# Mutating a nanobody against a Rhabditomorpha globin domain-containing protein

The target was a globin domain-containing protein from Rhabditomorpha, possibly just one domain of it.

Target sequence: MSDDENEENFTQKVIDETCRLSEKQRDIIRRTFANMEKDGVKNGLKIFVRLFSEYPRYKLIWPQFRAIPDSSLMNAIELRRHASVYLKGLGKIIESMRNEEELGKQLARIAQAHIKWNVQRNHVIHMIEPVLEVVKETNGYQLDEETRVAWSVLYQVIANLIEVFRNRALHDH

Starting nanobody, numbered sequentially rather than by an antibody scheme: QLQLVESGGGLVQAGGSMRLSCAASRNIRPYIMGWHRQAPGKQRELVAKIGYRSANYADSVKGRFTISRDNTKNTVYLQMNSLKVEDTAVYYCAANLLLGDEEYWGQGTQVTVSS

The two are predicted to dock like this:
Amino acid sequence: MSDDENEENFTQKVIDETCRLSEKQRDIIRRTFANMEKDGVKNGLKIFVRLFSEYPRYKLIWPQFRAIPDSSLMNAIELRRHASVYLKGLGKIIESMRNEEELGKQLARIAQAHIKWNVQRNHVIHMIEPVLEVVKETNGYQLDEETRVAWSVLYQVIANLIEVFRNRALHDH
Amino acid sequence: QLQLVESGGGLVQAGGSMRLSCAASRNIRPYIMGWHRQAPGKQRELVAKIGYRSANYADSVKGRFTISRDNTKNTVYLQMNSLKVEDTAVYYCAANLLLGDEEYWGQGTQVTVSS
């Protein structure tokens, strides 16, 4: 395959994954995220505390969190910074949902960053339930099926794009 | 190299219609496709562009021009209605890869609108 055909095929895979998010699903995500963003650092902390509660080994994987006692996590400056960065990154993706071209670029950028951090697909998938619990808490303790599906599809798209970028990097060696 | 070849230009009276075609040498699905124009002595300007789901138009052509794409034929169209003398220009087809900096251009087709 020529280099041009490889770039075209790669870009097509990104477009195909991005298109899994319907207009309705994008509207649901934007609307429900707006409520979470009102206290973004606190809600971001809740997501990670829930993640570490469900998957205790994940705290040990991140060197910057490894030495922090579980009882100190909610007050740890390192986790607050990470939660803030996480919510800002998620916010950029959600802001781009108004423009299909920008959404594809933001999803690709985030997936590429996760490759640099050696984040696996299952790490992204395991974020779904922690995020959904915080979405529920920030939206009147209600989580209908359409909202659950919309957020799940977003995270599945990100997870799948991580694999697309990883496979490209492995074959380019 | 993605190659773009425009056709359909020519002479048309004001108020008339014309359809431009742009045939691509390969799959256009991963590209943002567009039409630009350059009138004598002026800078090239965007006329219309179309992504995989939506189209955007310059204010000067809204309601009169329609961009469309047929990915199965690797072809992009510009339907131009209610043509004005100021639409006279060389029209260029352009393609931009979504996840790249590469930009491909056709050679252009002349559109002349006579009063």

Nothing was measured in a lab: every structure and every effect described here was a computed prediction.

## Variant 1: L98R

The binder's Leu98, in CDR3, rested against the target's Ile15, Glu101 and Lys105. Introduced into the binder, L98R gave a predicted affinity that was severely compromised. The complex could no longer be modelled with confidence, so the arginine's contacts were unknown. A long, charged side chain probably fitted poorly beside the nonpolar Ile15. The starting design remained the baseline.

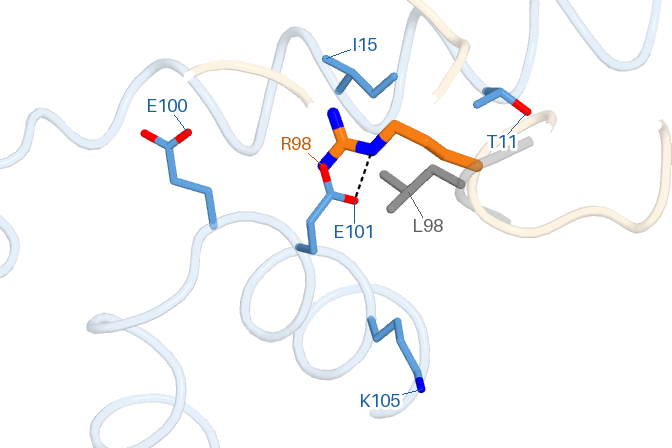
Close-up of L98R, with the old side chain in gray, the new one in orange, and target residues including Ile15, Glu101 and Lys105 in blue. Dashes in these pictures mark polar contacts in a single prediction; a bond that most other predictions lack is treated as absent in the text.

## Variant 2: I32S

Ile32, in the binder's CDR1, touched the target's Glu101. In the presence of I32S, predicted binding appeared unaffected. The serine formed a hydrogen bond to the same glutamate, and the binder's Tyr104 gained one to target Asp4. Polar contacts may simply have compensated for the lost packing. The mutation was not kept.

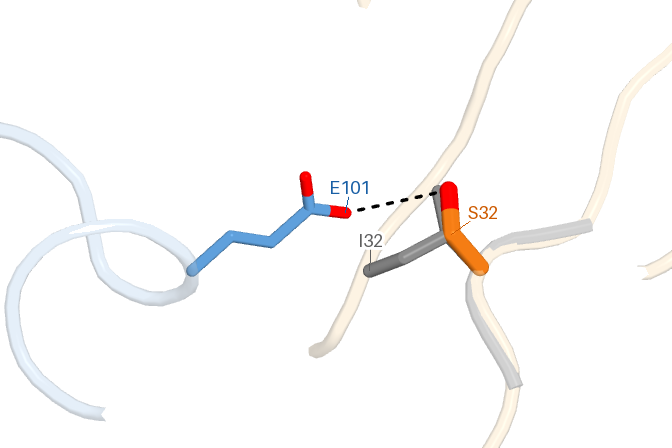
I32S beside the target's Glu101.

## Variant 3: E102R

The binder's Glu102, in CDR3, had no consistent contact with the target. With E102R applied, binding was predicted to be enhanced. Arg102 lay against target Asp4 and formed salt bridges with both Asp4 and Glu7. Reversing the charge near these acids likely turned repulsion into attraction, outweighing the loss of a salt bridge from binder Lys49 to target Glu101 and a backbone hydrogen bond from binder Arg53 to target Glu100. This variant became the baseline.

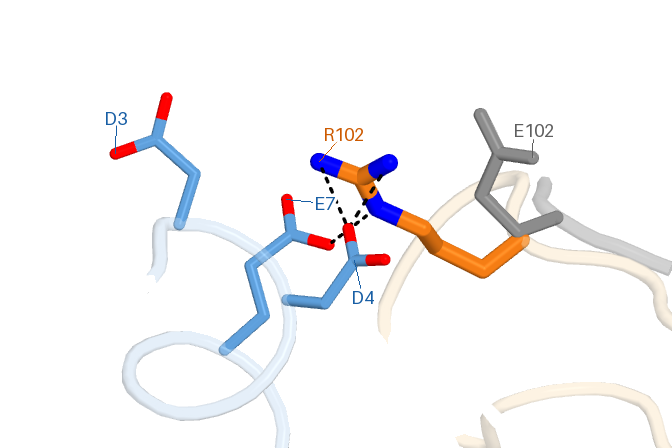
E102R with the target's Asp3, Asp4 and Glu7.

## Variant 4: Y31R

In CDR1, Tyr31 leaned on the target's Glu8 and hydrogen-bonded to it. For Y31R, computed binding was steady. Arg31 made a salt bridge with Glu8, and CDR2 gained polar contacts with target Glu100 and Glu101. However, CDR3 lost some packing against target Ile15 and Thr11, along with its salt bridge to Glu7. The gains and losses plausibly cancelled, and the baseline kept its tyrosine.

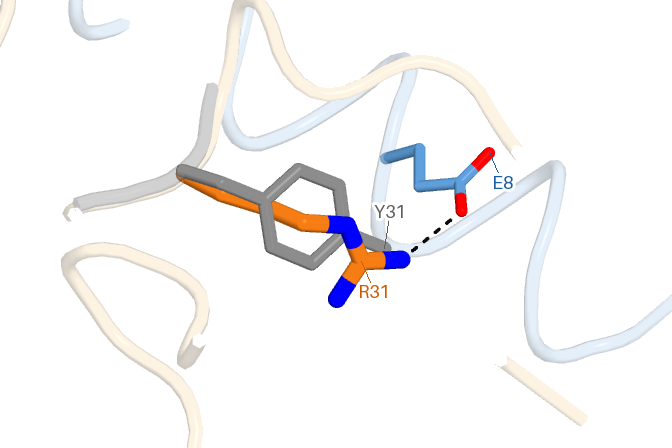
Y31R next to the target's Glu8.

## Variant 5: Y104M

The binder's Tyr104, in CDR3, donated a hydrogen bond to target Asp4 in the baseline. Introducing Y104M left the predicted affinity about the same. The methionine found no lasting contact, while other interactions shifted in both directions. The tyrosine's bond therefore seemed dispensable, perhaps because binder Arg102 already held Asp4. The baseline was unchanged.

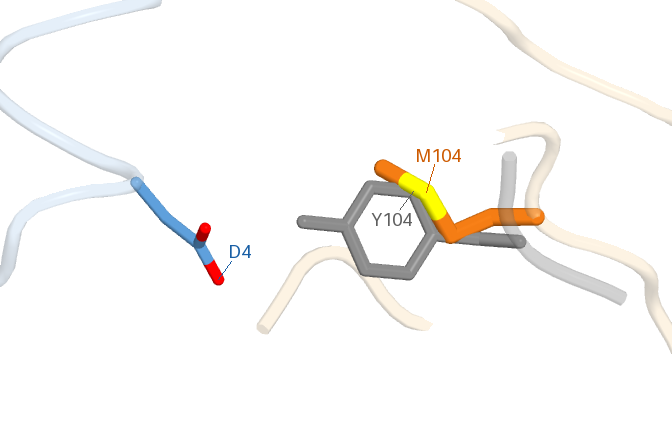
Y104M and the target's Asp4.

## Variant 6: R53S

Arg53, in CDR2, packed against the target's Glu100 and formed a salt bridge with it, but also sat near the target's positively charged Arg26. In the presence of R53S, modelled binding appeared enhanced. Ser53 still touched Glu100 and hydrogen-bonded to target Glu101 through both backbone and side chain. Its binder neighbours Tyr52 and Ser54 also gained hydrogen bonds to Glu101. The small residue may have relieved repulsion and let the loop settle around that glutamate. R53S joined E102R in the baseline.

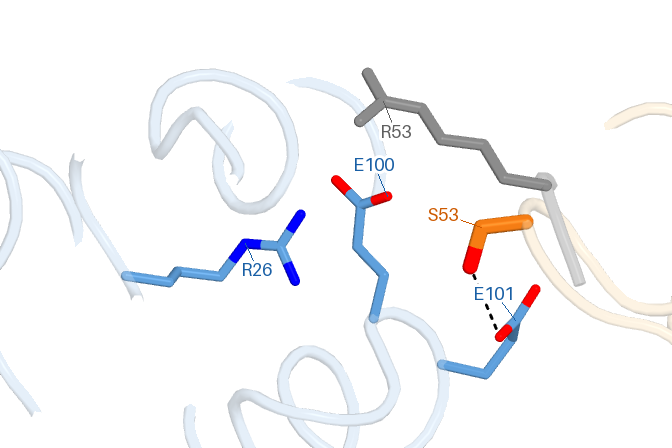
R53S among the target's Arg26, Glu100 and Glu101.

## Variant 7: R29Q

The CDR1 residue Arg29 lay along the target's Gln12 and made a salt bridge with Asp16 on the same helix. With R29Q applied, binding was expected to be maintained. The glutamine preserved the contact with Gln12 but gave up the salt bridge. That pair apparently contributed little, as is common when water can solvate both charges. The mutation was set aside.

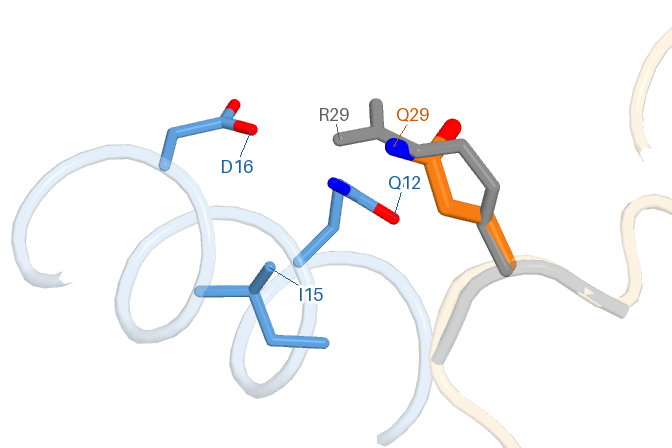
R29Q with the target's Gln12, Ile15 and Asp16.

## Variant 8: P30K+L97T

Pro30 in CDR1 and Leu97 in CDR3 both pressed against the target's Glu8 and Thr11, and Leu97 also reached Glu7. For P30K+L97T, predicted binding was far lower. No reliable arrangement of the two proteins emerged. Losing the proline's rigidity or the leucine's nonpolar bulk could have unseated the binder, but the paired change did not show which mattered. Neither mutation was carried forward.

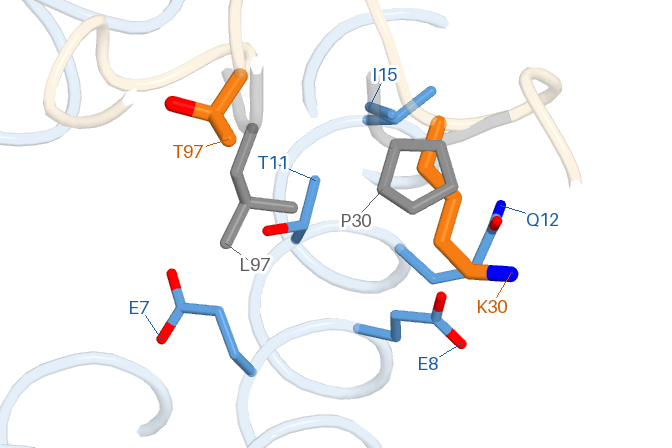
P30K+L97T with target residues including Glu7, Glu8 and Thr11.

## Variant 9: L98I

The binder's Leu98 still sat among the target's Ile15, Glu101 and Lys105. Introduced at this CDR3 site, L98I gave a computed affinity that was conserved. The isoleucine met the same residues, suggesting that a nonpolar side chain of equal size could serve despite different branching. Binder Leu99 gained a backbone hydrogen bond to target Thr11, while binder Ser54 lost its bond to Glu101. Leucine stayed in the baseline.

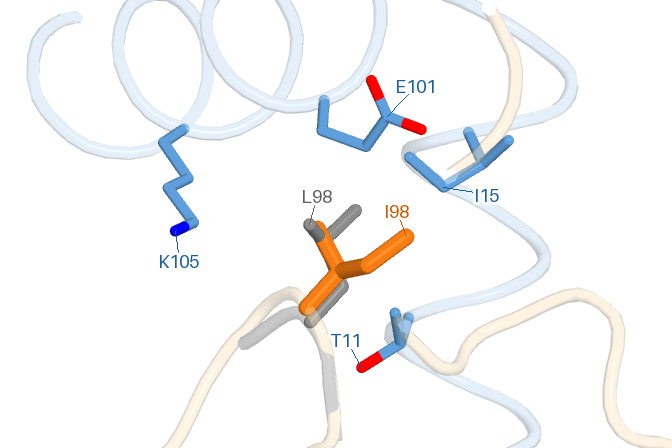
L98I amid the target's Thr11, Ile15, Glu101 and Lys105.

## Variant 10: Y52L

Tyr52, in CDR2, contacted the target's Ile15, Cys19, Glu100 and Glu101, with a backbone hydrogen bond to the last. In the presence of Y52L, predicted binding appeared stronger. Leu52 kept all of these contacts except the one with Cys19. Elsewhere, binder Pro30 lost its contact with target Glu8, and binder Ser53 its backbone bond to Glu101. The contacts alone did not explain the gain, though leucine may have fitted more easily than the bulky ring. Y52L was added to the baseline.

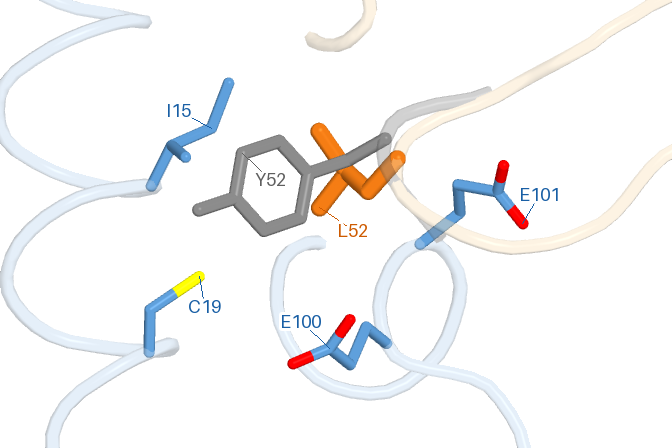
Y52L with the target's Ile15, Cys19, Glu100 and Glu101.

## Variant 11: R26N

The binder's own Arg26, in CDR1, rested on target Glu5 and formed a salt bridge with target Glu8. With R26N applied, binding was predicted to be reduced. The asparagine only grazed Glu8. Being short and neutral, it presumably lacked both the reach and the charge to engage this acidic stretch of helix. The baseline retained arginine.

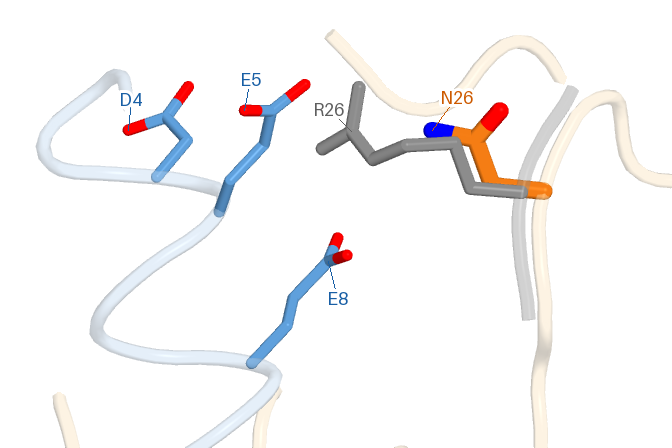
R26N near the target's Asp4, Glu5 and Glu8.

## Variant 12: R26L

The same binder arginine, with its contacts to target Glu5 and Glu8, was next exchanged for leucine. For R26L, computed binding was much lower. Like asparagine, leucine made only marginal contact with Glu8, so both results pointed to a need for a long, positive side chain. The contacts did not explain the steeper drop, although a nonpolar group among acids may have carried an extra cost. The mutation was discarded.

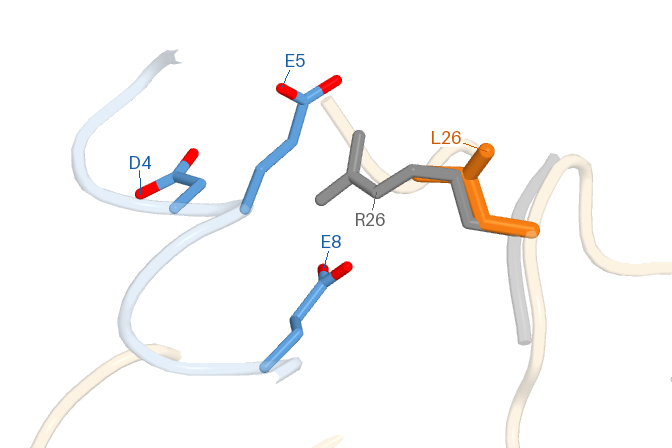
R26L near the target's Asp4, Glu5 and Glu8.

## Variant 13: L97H

Leu97 of CDR3 lay across the target's Glu7, Glu8 and Thr11. Introducing L97H sharply compromised the predicted affinity. There was no trustworthy model of the complex from which to read new contacts. A flat, polar ring was probably a poor substitute for leucine against this helix. The result also made L97T a plausible contributor to the drop with P30K+L97T, without clearing P30K. The baseline stood.

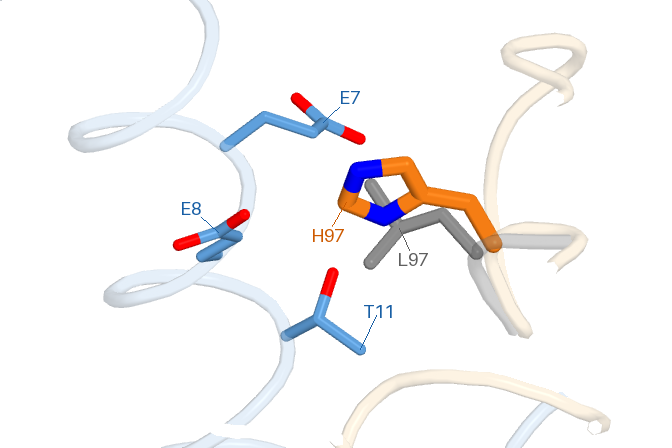
L97H with the target's Glu7, Glu8 and Thr11.

## Variant 14: L98Y

Tyrosine took the place of the binder's Leu98, which touched target Ile15, Glu101 and Lys105. In the presence of L98Y, modelled binding appeared diminished. The tyrosine contacted the target's Thr11, Ile15, Glu101 and Gly104 and hydrogen-bonded to the backbone of Glu100, Glu101 and Gly104. Contact with Lys105 disappeared, as did the bond from binder Ser54 to Glu101. The new bonds likely failed to repay the cost of fitting a large, polar-tipped ring between the helices. Leucine was retained.

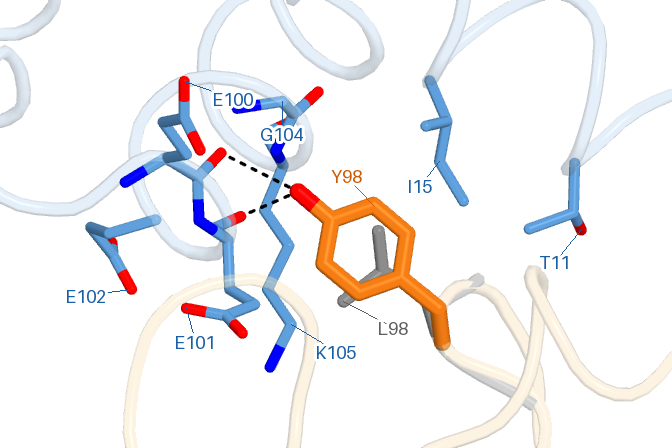
L98Y with target residues including Thr11, Ile15, Glu100, Glu101 and Gly104.

## Variant 15: L98V

This mutation shortened the binder's Leu98 at its site between target Ile15, Glu101 and Lys105. With L98V applied, binding was expected to be maintained. Valine reached only Ile15. Binder Ile32 came into contact with Glu101, while binder Ser54 lost its hydrogen bond there. Taken with the arginine, isoleucine and tyrosine results, this suggested that a compact aliphatic group against Ile15 mattered more than its exact shape. The baseline did not change.

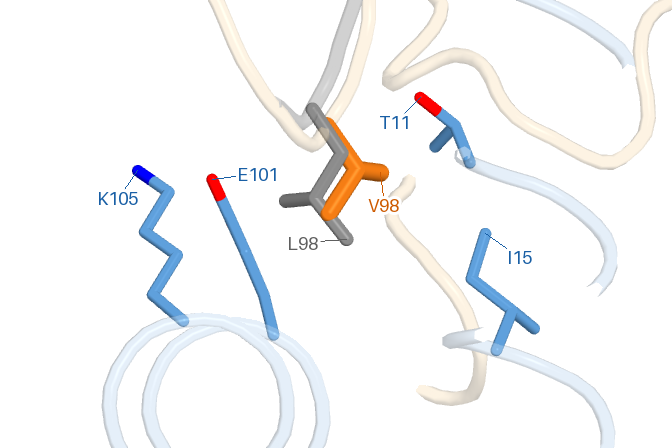
L98V amid the target's Thr11, Ile15, Glu101 and Lys105.

## Variant 16: Y31H

The binder's Tyr31 offered target Glu8 both packing and a hydrogen bond. For Y31H, predicted binding held steady. The histidine kept the packing without the bond. Binder Pro30 and Tyr104 gained contacts with target Glu8 and Asp4, respectively, and binder Ser54 lost its bond to target Glu101. Since arginine had also been tolerated, the tyrosine hydroxyl seemed inessential. The mutation was not adopted.

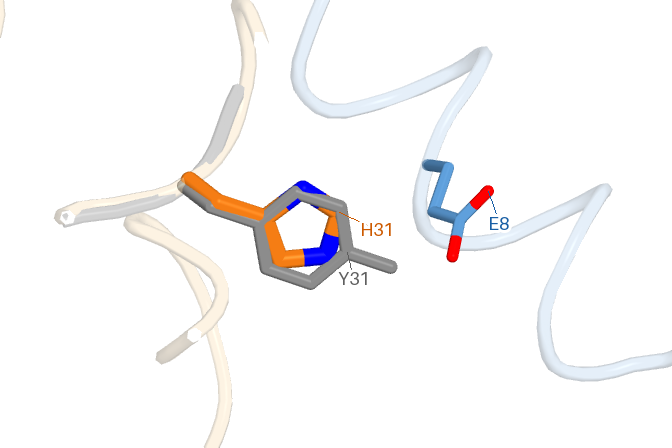
Y31H next to the target's Glu8.

## Variant 17: G51F+S54R

In CDR2, Gly51 and Ser54 each hydrogen-bonded to the target's Glu101, the glycine through its backbone. Introduced together, G51F+S54R gave a predicted affinity that was improved. Phe51 packed against target Ile15, Glu100 and Glu101. Arg54 formed a salt bridge with Glu100, touched target Asn99 and hydrogen-bonded to the backbone of target Arg98, although it also approached the like charge of target Arg26.

Around Glu101, the binder's Ile32 and Lys49 regained contacts while its Leu52 let go, and binder Asn27 lost a hydrogen bond to target Gln12. The ring may have filled empty space and the arginine added attraction, but neither was tested alone, so the credit belonged to the pair. Both entered the baseline.

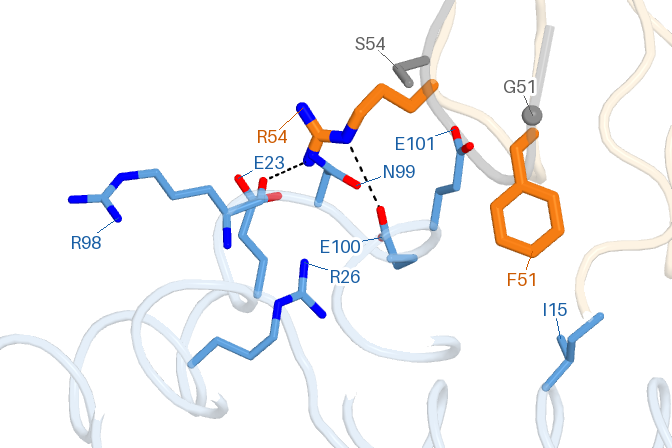
G51F+S54R with target residues including Ile15, Arg26, Arg98, Asn99, Glu100 and Glu101.

## Variant 18: R29S+F51M

The binder's Arg29 touched target Gln12 and paired with Asp16, while its Phe51 covered target Ile15, Glu100 and Glu101. In the presence of R29S+F51M, computed binding appeared greatly diminished. Ser29 hydrogen-bonded to Gln12 with no salt bridge, and Met51 reached Ile15 and Glu100 but not Glu101. Packing also shifted at binder Pro30, Leu52 and Arg54. Because R29Q had shed the same salt bridge harmlessly, losing the ring at 51 or side-chain length at 29 seemed likelier causes, though they could not be separated. Neither mutation was kept.

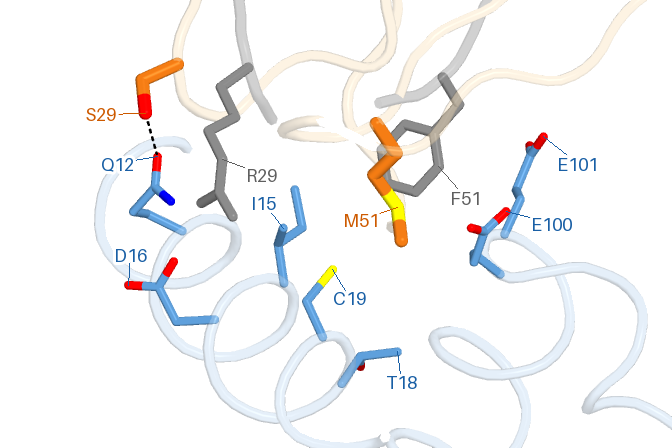
R29S+F51M with target residues including Gln12, Ile15, Asp16, Glu100 and Glu101.

## The final design: G51F+Y52L+R53S+S54R+E102R

The best design of the series was variant 17. It was predicted to bind far better than the starting nanobody, and its interface was modelled with confidence.

Final sequence: QLQLVESGGGLVQAGGSMRLSCAASRNIRPYIMGWHRQAPGKQRELVAKIFLSRANYADSVKGRFTISRDNTKNTVYLQMNSLKVEDTAVYYCAANLLLGDREYWGQGTQVTVSS

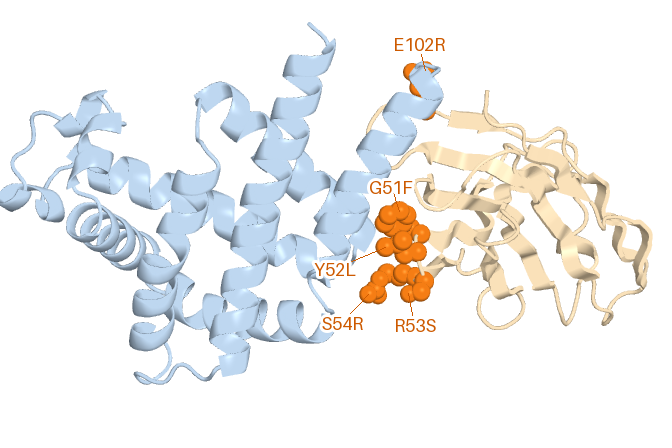
The whole final complex, with the target in pale blue, the binder in pale orange and the side chains that differ from the start as orange spheres.

## What this target wants from a binder

The predictions favored a nonpolar core against the target's helices. The binder's Leu97 covered target Glu7, Glu8 and Thr11, and its Leu99, never varied, contacted target Phe10, Thr11, Val14, Lys105 and Ala108. Binder position 98 suited a compact aliphatic residue facing target Ile15, whether leucine, isoleucine or valine. In CDR2, leucine was preferred to tyrosine at 52, serine to arginine at 53, and the pair Phe51 and Arg54 to glycine and serine.

Around that core, the predictions favored positive charges aimed at the target's acids, most clearly binder Arg26 at Glu8 and binder Arg102 at Asp4. Not every polar contact mattered, however: the binder tolerated glutamine at 29, arginine or histidine at 31, and methionine at 104. Position 32 likewise accepted serine.

The changes to avoid, by these predictions, were histidine at binder position 97, arginine or tyrosine at 98, neutral replacements at 26, and the pairs P30K+L97T and R29S+F51M. Overall, they favored side chains whose size and polarity matched the site over those that merely added hydrogen bonds.